Our target was homoarginine-6-hydroxylase 2-ODD-C23.2, an enzyme from Arabidopsis thaliana. The site was a patch of surface loops and neighbouring helices, with a mixture of acidic, basic and uncharged side chains.

The target sequence was: MVIYHRKVVFTYVRAKRFYHFLNIEMVTDFKSLLPVIDISPLLAKCDDFDMAEDAGVVEVVGKLDRACRDVGFFYVIGHGISDDLINKVKEMTHQFFELPYEEKLKIKITPTAGYRGYQRIGVNFTSGKQDMHEAIDCYREFKQGKHGDIGKVLEGPNQWPGNPQEYKDLMEKYIKLCTDLSRNILRGISLALGGSPYEFEGKMLRDPFWVMRIIGYPGVNQENVIGCGAHTDYGLLTLINQDDDKTALQVKNVDGDWIPAIPIPGSFICNIGDMLTILSNGVYQSTLHKVINNSPKYRVCVAFFYETNFEAEVEPLDIFKEKHPRKETSQVAKRVVYGQHLINKVLTTFANLVENS

We began with this helical minibinder of 114 residues: DERVKRLIELAEELLKEAEELIKNGDLEEAIKAAEWLLLEVKYLIFLARMLMEQGDLEAARRLLQLATELINLAQEIVDLALKLNPDSEEAKRLLEEVKKLIDRLEQLLEEIKN

Co-folded model of the target and the binder:
């Protein structure tokens, strides 16, 4: 038999039925599922001066608004990043984590490496509980002295694996694409909040810092192993590229229930962070999420965190204070210095890592 | 209107920053400054169109005049970058964007006349 059903056609039919199943009149146990947003109409117009009026953009913006007001998590499809690149990122990450421990330690985190590099299984804690994962921490590189004494802690290059040999070039290409994708999604979110497309590209936001955590979760033979404890993300937007064949990510919905983020092949999972909550004047709330591992298979997750400028003092944007005013009796919205918070977290994480080695 | 005043102030700050980067000869940072200038132009155009819809044509004209100054500076940066490195893909991309923005500004300024 000719393999008549090409993988593309079969995958499309299954995805359409799965999406329909998720997004209409389901019983209450399916209303807990995350929205799937095709952002290709947004991306087609995101550089156009008239993007705000395009009917396709308006439709995507409406979906982004609903998702960000509700659960704060959604799948992104139609994002324009090739499946080949997305899969190679995970494949090369699998190859690195499969190396002997001594090889992985060649790029271990140290202060002299700018707190960039490899962390072994079991040295990370979230809220006092051990996280059963290993990781590579990467940060945006910047010129020496750019961020003063505070930024000196993170100066220096990322420590990329030399095996696989192409790892660095692949990841730097991937980071650029994730940065551009995140910026374009934020243009849609800016419109969703009632601003111009560019409200998240102002002076303190237009040269974003980024963080990447390349995470490996070892296989387990028992239920409910904590891969990563419950938390919110600190920045603006997170893009998650994870293995397709295991559900481990759980998200806390507005009813307080933990719901599974079932992997959708070829998608990113996208969520909003604490800085977006502040910038939106509280209209969009960052979402608690965790990783619970029940699988005997090794699982990879590459998380890209799109942040503010390193030096940003983050407060509600004036346009969103005007558009979405708070009651006068509400507490004054927080003003947060991003770079100081990041450095404090980096130093605390490393101190805990040393204590548990 | 208070937002308009604040945007004018921010654009003037960006002009000063871009001029300093050109004086220091850092081509990569100057190209980045040109990108930021063009981003500010896009924002000014968005606000000018909103003001035109509200009937405040004088404020819209002022924003479009500021946007024209920013484009001219960005074009100078891009022209210098291409003179120093004709193969710069970033500078080529910015040059095309400058051309599109100039056309858009001319269109909007003509609409204000009518």
């Amino acid at each position: 038999m000719v393999i008549y059903h090409r993988k593309v056609v079969f995958t499309y039919v299954r995805a359409k039925r799965f999406y329909h199943f998720l997004n209409i009149e389901m019983v209450t146990d399916f209303k807990s599922l995350l929205p799937v947003i095709d952002i290709s109409p947004l991306l087609a117009k995101c550089d156009d001066f008239d993007m705000a009026e395009d009917a396709g953009v308006v439709e995507v913006v409406g979906k982004l608004d609903r998702a960000c007001r509700d659960v704060g998590f959604f799948y992104v499809i139609g994002h324009g990043i090739s499946d080949d690149l997305i899969n190679k990122v995970k494949e090369m990450t699998h190859q690195f984590f499969e190396l002997p421990y001594e090889e992985k330690l060649k790029i271990k985190i140290t202060p002299t490496a700018g707190y960039r590099g490899y962390q072994r299984i079991g040295v990370n804690f979230t809220s006092g509980k051990q996280d059963m994962h290993e990781a590579i921490d990467c940060y945006r590189e910047f010129k020496q002295g750019k961020h003063g004494d505070i930024g000196k802690v993170l100066e220096g290059p990322n420590q990329w694996p030399g095996n696989p040999q192409e790892y660095k070039d692949l990841m730097e290409k991937y980071i650029k694409l994730c940065t551009d994708l995140s910026r374009n999604i934020l243009r849609g979110i800016s419109l969703a909040l009632g601003g111009s497309p560019y409200e998240f590209e102002g002076k303190m936001l237009r040269d974003p810092f980024w963080v990447m955590r390349i995470i490996g979760y070892p296989g387990v033979n028992q239920e409910n192993v904590i891969g990563c404890g419950a938390h919110t993300d600190y920045g603006l937007l997170t893009l998650i590229n994870q293995d397709d064949d295991k559900t481990a990510l759980q998200v806390k919905n507005v009813d307080g229930d933990w719901i599974p983020a079932i992997p959708i092949p070829g998608s990113f999972i996208c969520n909003i962070g604490d800085m977006l909550t502040i910038l939106s004047n509280g209209v969009y709330q960052s979402t608690l999420h965790k990783v619970i591992n029940n699988s005997p298979k090794y699982r990879v997750c590459v998380a890209f965190f799109y942040e503010t400028n390193f030096e940003a003092e983050v407060e509600p944007l004036d346009i969103f204070k005007e558009k979405h005013p708070r009651k006068e009796t509400s507490q004054v919205a927080k003003r947060v210095v991003y770079g100081q918070h990041l450095i404090n977290k980096v130093l605390t994480t490393f101190a805990n890592l040393v204590e548990n080695s | 209107d208070e937002r308009v005043k604040r945007l004018i102030e921010l654009a003037e700050e960006l002009l000063k920053e871009a001029e300093e980067l050109i004086k220091n000869g850092d081509l990569e940072e100057a190209i980045k400054a040109a990108e930021w200038l063009l981003l500010e132009v896009k924002y000014l155009i968005f606000l000018a169109r909103m003001l035109m819809e509200q009937g405040d044509l004088e404020a819209a004209r002022r924003l479009l005049q500021l946007a024209t100054e920013l484009i001219n500076l960005a074009q100078e940066i891009v022209d210098l970058a291409l003179k120093l490195n004709p193969d710069s893909e970033e500078a080529k991309r910015l040059l095309e964007e400058v051309k599109k923005l100039i056309d858009r500004l001319e269109q909007l300024l003509e609409e204000i006349k009518n």

Every structure and outcome here was a computer prediction, and real binding may differ. In each round, a script made substitutions in the best binder so far, which I'll call the working design.

Round 1 tried L10F/E40M/L47A. On the binder's first helix, L10 rested against target K203. On its second, E40 formed a salt bridge with target R206, while L47 had no lasting contact. Carrying these substitutions, the binder formed a far weaker predicted interaction than the starting design did. It could no longer be placed reliably on the target, so there were no new contacts to trust. Losing the salt bridge may have contributed, but the three changes could not be separated, and none was kept.

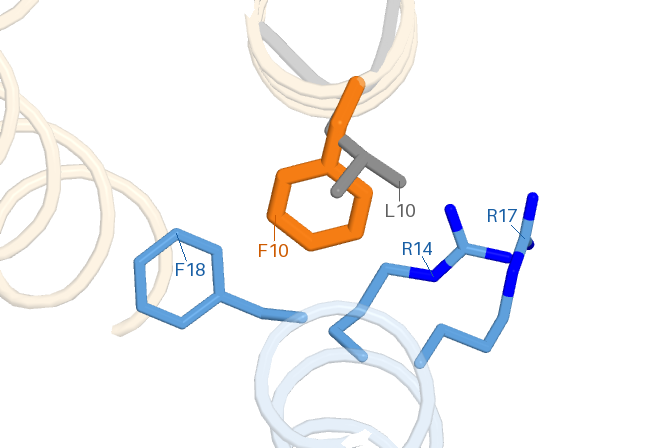
L10F is shown near target R14, R17 and F18, with the old binder laid onto the new pose, the old side chain gray, the new one orange and target residues blue. Each close-up shows one of several predicted models, with close polar atoms joined by dashes; a bond that most other predictions lack is treated as absent in the text.

Round 2 applied L10I/E17Y to the starting design, where L10 lay against target K203 and E17 just grazed target R206. The pair left it a stronger binder in the prediction and was carried forward. I10 only brushed target R206, and Y17 found no steady partner, so the contacts did not explain the gain.

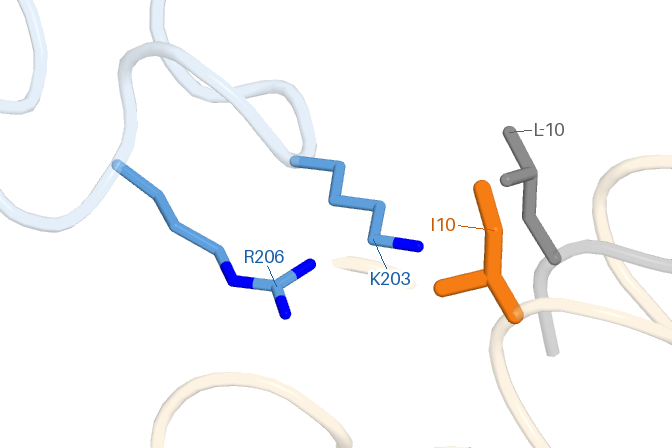
L10I is shown with target K203 and R206.

Round 3, I10W/Y17E, replaced the isoleucine that brushed target R206 and the tyrosine that had no partner. This variant's modelled grip was looser than before, and the working design stood. W10 settled against target G202 and K203, while E17 made no lasting contact. Elsewhere, target R206 lost both its packing with binder L14 and its salt bridge with binder E40. The bulky tryptophan may have nudged the binder away from that arginine.

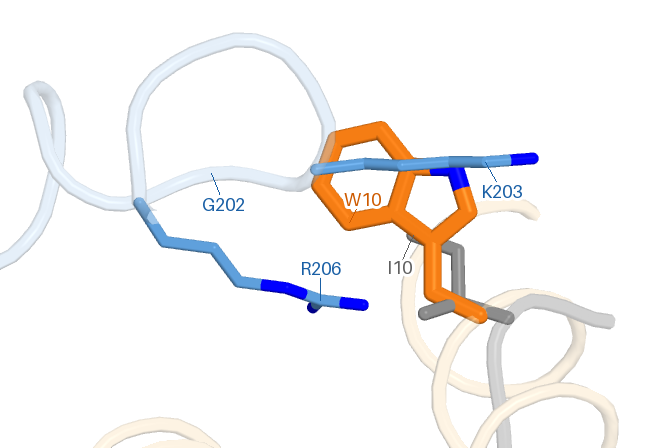
I10W is shown with target G202, K203 and R206.

Round 4 started from the same lightly touching I10 and unengaged Y17, this time with I10F/Y17E. The outcome was a loss of predicted binding, so the pair was dropped. F10 leaned on target K203, E17 stayed free, and binder R3 paired with target E322, but binder L14 again lost target R206. That suggested a ring fitted poorly at position 10, although both this round and the previous one also removed Y17.

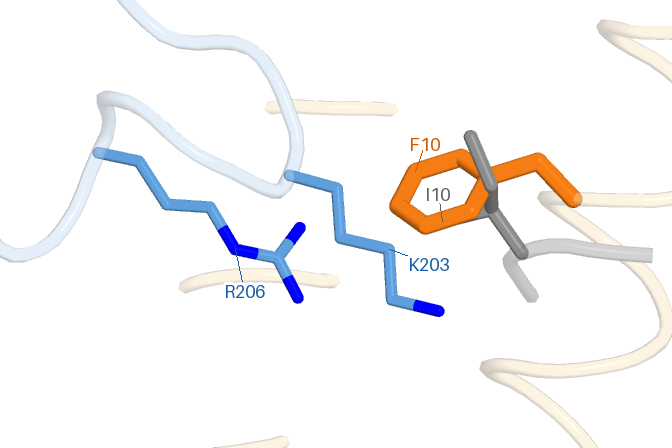
I10F is shown with target K203 and R206.

Round 5 brought E19K/L101A. Binder E19 had no steady target contact, while L101, on the fourth helix, sat against target F49. With these substitutions, the binder formed a far stronger computed interaction and became the working design. Yet K19 found no partner, A101 still touched target F49, and binder R49 lost a hydrogen bond to that residue's backbone. Perhaps the smaller alanine let the phenylalanine sit more comfortably, or perhaps the charge reversal helped at a distance. The contacts alone did not account for so large a gain.

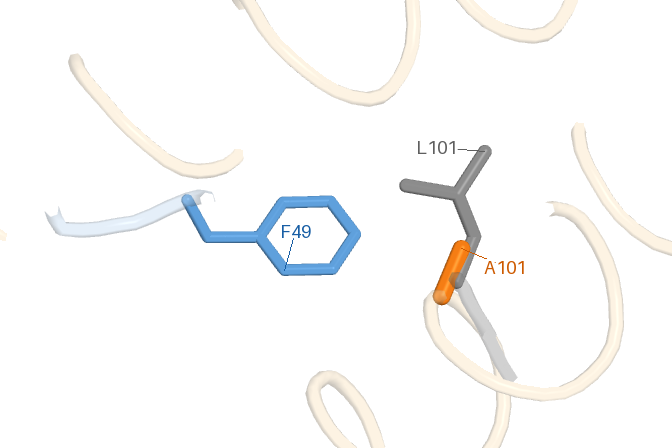
L101A is shown with target F49.

Round 6 tested K5E/Y17E/I45F. Of the old residues, only I45 held a steady contact, against target F49. The substitutions left an about equally good binder by prediction, and were not kept. F45 still met target F49, and E17 formed a salt bridge with target K203. Other bridges appeared to target K143 and E322, but those from binder E40 to target R206 and binder R49 to target D50 disappeared, as did the packing of binder L39 against target Y198. Gains and losses plausibly cancelled.

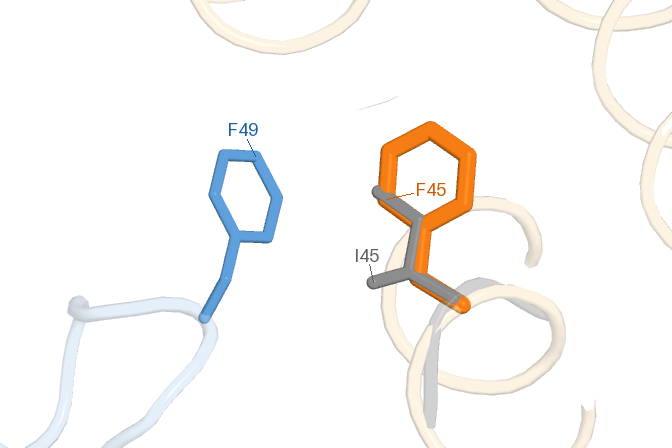
I45F is shown with target F49.

Round 7, A30L/L47Y, changed two residues on the second helix, neither in regular contact with the target. The variant's predicted grip was tighter than before, and both substitutions were adopted. L30 remained without a target partner, but Y47 lay against target S196 and hydrogen-bonded to target E199, while binder R3 picked up target E322. Tyrosine reaches farther than leucine and ends in a hydroxyl, which suits a polar loop. That made Y47 the likelier contributor, though it was not tested alone.

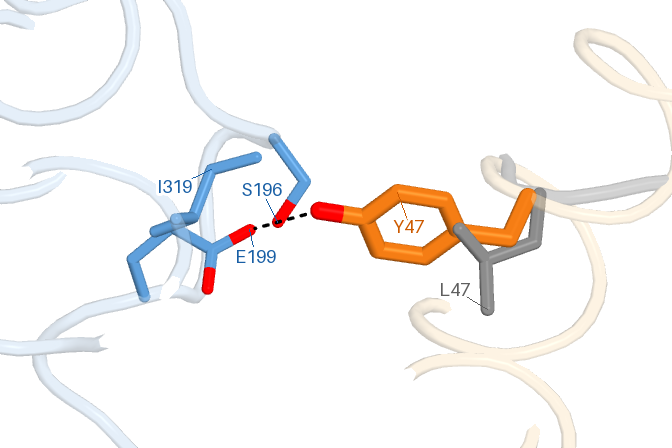
L47Y is shown with target S196, E199 and I319.

Round 8 tried I10R/L27Y. By now I10 had no steady hold on the target, and neither did L27. The outcome was no real change in computed binding, and the working design stayed. Neither new side chain engaged the target. Binder K32 gained a salt bridge with target D207 but also approached target K146, so an attraction may have been offset by a repulsion.

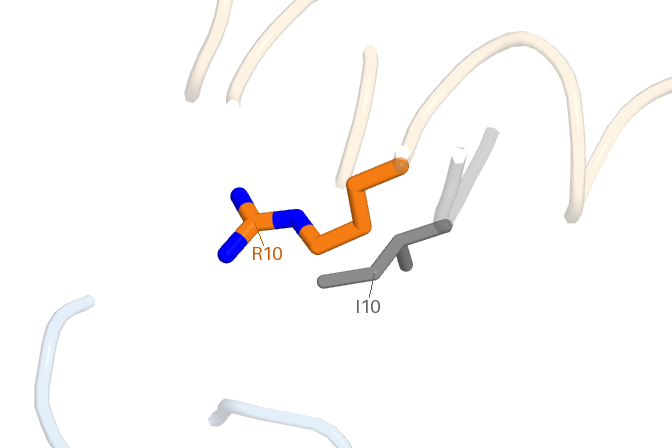
I10R is shown, with no target residue close enough to be drawn.

Round 9 combined the same arginine with a shortened acid, as I10R/E35D. Neither old residue had a lasting target contact. Carrying this pair, the binder formed a slightly weaker modelled interaction than the working design, and it was set aside. D35 made no steady contact, and R10 sat near the like charge of target R206. Binder K32 behaved as in the previous round, and binder E29 paired with target K143. Repulsion between the arginines, with no direct contact from R10 to compensate, may have caused the small loss.

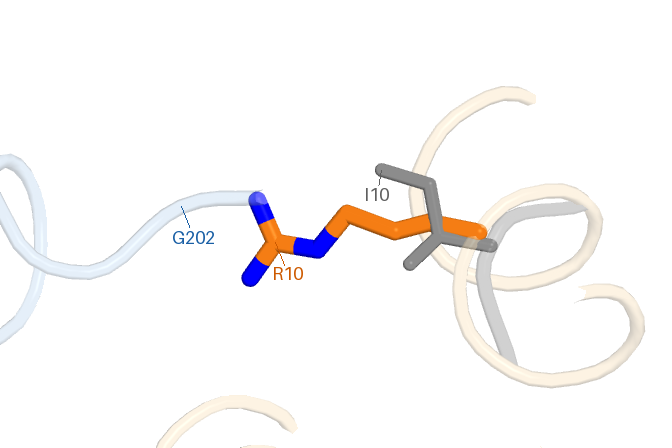
I10R is shown with target G202.

Round 10 was Y17E/L39I. Y17 had no steady partner, whereas L39 nestled against target Y198, E201 and R206. The change left a stronger predicted binder, which became the working design. I39 kept target Y198 and E201 but let go of R206. That arginine now formed a salt bridge with binder E17, and its backbone hydrogen-bonded to binder W36. Binder Y47 also gained a hydrogen bond to the backbone of target S196, and binder K42 was no longer close to the like charge of target R187. Y17E had appeared earlier in variants that did not improve, so its value probably depended on its surroundings, perhaps including room left by the isoleucine.

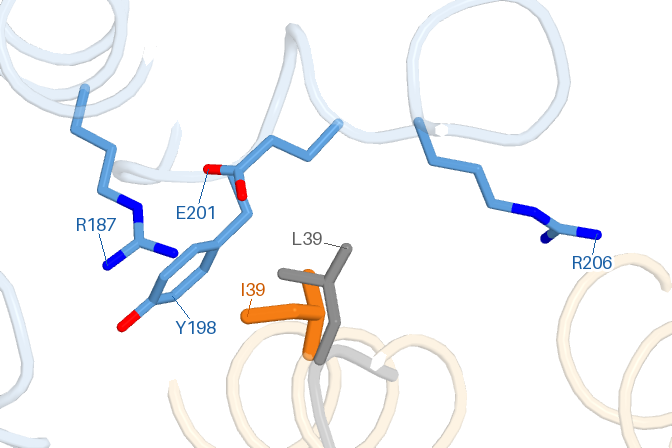
L39I is shown with target R187, Y198, E201 and R206.

Round 11, Y43R/Y47H, replaced two tyrosines. Both lay against target S196 and hydrogen-bonded to target E199. Y43 also covered target Y198 and E199, and Y47 bonded to the S196 backbone. The variant's expected grip was slightly looser than before, so the tyrosines stayed. R43 still lay along target Y198 and made a salt bridge with E199, and H47 kept a hydrogen bond to that glutamate, but neither touched target S196. Binder E17 also lost target R206. Apparently the new charge pair did not quite make up for the lost contacts.

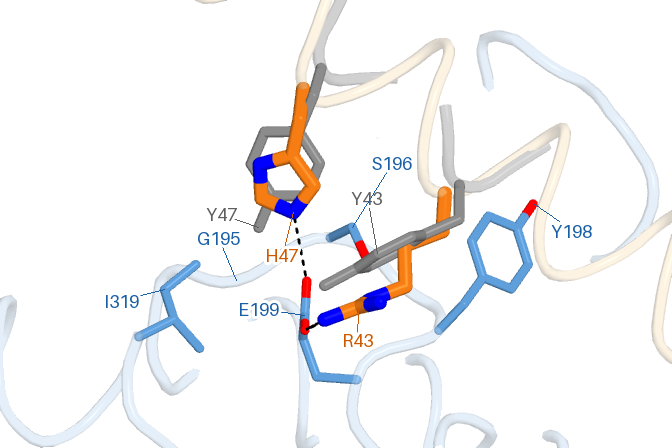
Y43R and Y47H are shown with target G195, S196, Y198, E199 and I319.

Round 12 shortened two acids with E35D/E40D. At this stage, neither glutamate was steadily touching the target. The outcome was no real change in predicted binding, and the pair was not retained. D35 stayed unengaged, and D40 bridged to target R206 while binder E17 lost its own bridge there. Contacts with target D318 and K203 also dropped away. The arginine seemed simply to have traded one acidic partner for another.

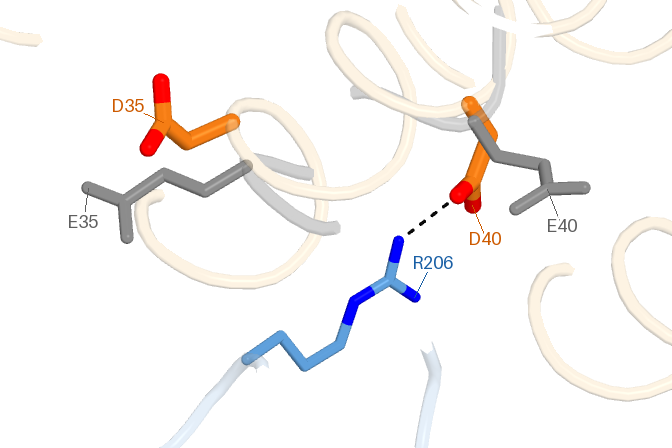
E40D and E35D are shown with target R206.

Round 13 introduced I10R/E53A. I10 had no steady contact, and binder E53 sat near a target glutamate that happened to share its number, E53. Carrying these substitutions, the binder formed a slightly stronger predicted interaction, and both went forward. A53 made no lasting contact, so the acids no longer faced each other. R10 was again near target R206, but now hydrogen-bonded to the backbone of target Y198 and E201 and rested on G202. Binder L14 regained target R206, while binder E17 lost it. Since I10R had brought no gain in two earlier pairings, relief of the acid repulsion was a tempting explanation, but the new backbone bonds could also have mattered.

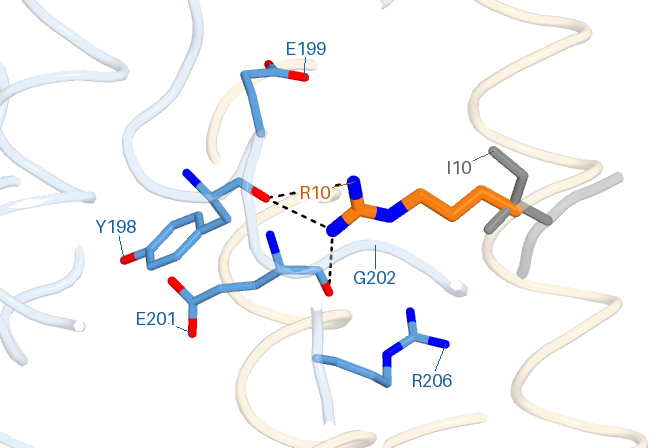
I10R is shown with target Y198, E199, E201, G202 and R206.

Round 14 tested I45F alone, at the isoleucine that lay against target F49. It left an essentially equal binder in the model, and I45 was retained. F45 touched the same target ring, which gained binder K100 as a neighbour and lost binder A101, amid other small rearrangements. Either hydrophobic side chain appeared to serve here.

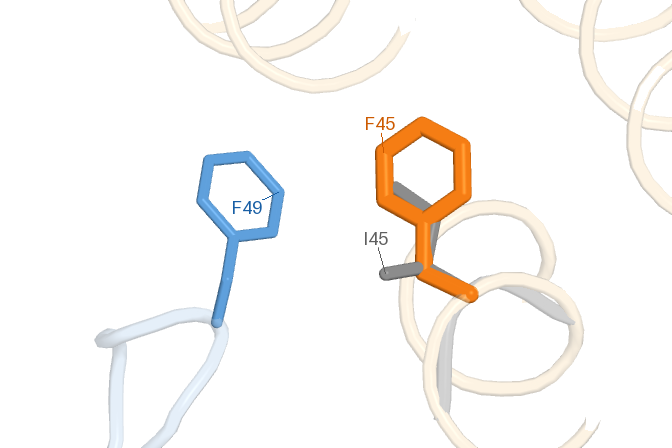
I45F is shown with target F49.

Round 15 made the single substitution A53K, where the alanine had no steady partner. The variant's computed grip was no tighter or looser than before, so the alanine stayed. Binder K53 did form a salt bridge with target E53, and binder E17 regained target R206, but binder E97 came near the like charge of target D47, and binder R10 lost its bond to target E201. An exposed salt bridge often barely repays the cost of displacing water and ordering a flexible side chain, which may have been the case here.

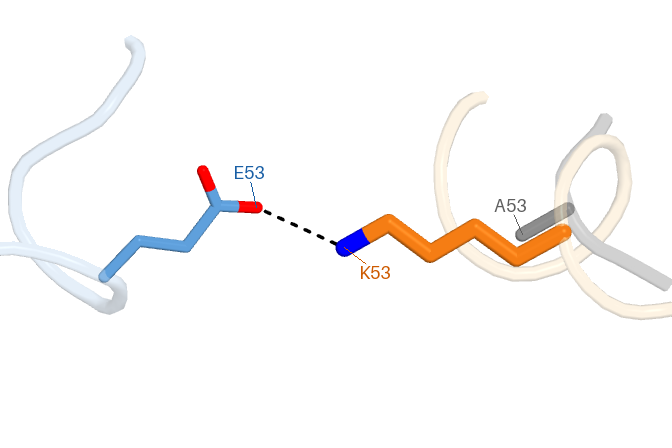
Binder A53K is shown with target E53.

The best design overall was therefore the one from round 13, predicted to bind far better than the start. It carried L10R/E19K/A30L/L39I/L47Y/E53A/L101A, with position 17 back at its original glutamate.

Its sequence was: DERVKRLIERAEELLKEAKELIKNGDLEELIKAAEWLLIEVKYLIFYARMLMAQGDLEAARRLLQLATELINLAQEIVDLALKLNPDSEEAKRLLEEVKKAIDRLEQLLEEIKN

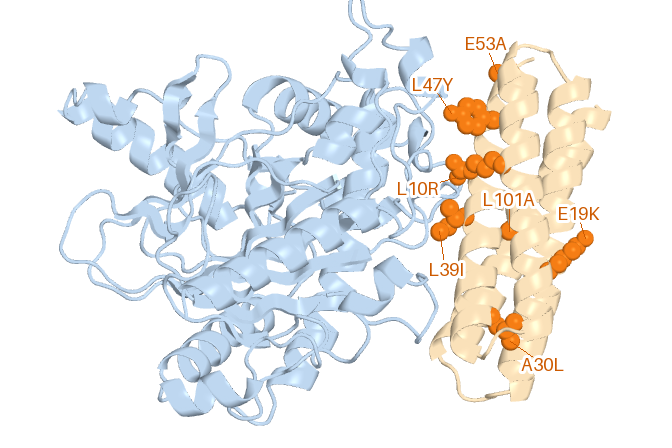
The whole final complex is shown with the target pale blue, the binder pale orange and the side chains that differ from the start as orange spheres.

So what did this target want from a binder? The predictions favored an interface built on the second helix, with W36 against target R206 and D207, a branched hydrophobic residue at 39, and aromatic rings at 43, 46 and 47 along the target loop from S196 to E199. Around target F49, they accepted isoleucine or phenylalanine at binder position 45, alongside K42, R104 and a small A101, whose large gain was shared with E19K.

Around that core, they favored complementary charges: binder R49 and R104 facing target D50, binder R3 and R6 facing target E322, acids at 26 and 29 facing target K143, and an acid at 17 or 40 within reach of target R206. Alanine and lysine served equally at binder position 53, and arginine at 10 accompanied a gain only when it reached the target backbone. With the caution that these changes came in groups, the predictions argued against bulky rings at 10, an acid at 53, and replacing the tyrosines at 43 and 47 with side chains that gave up target S196.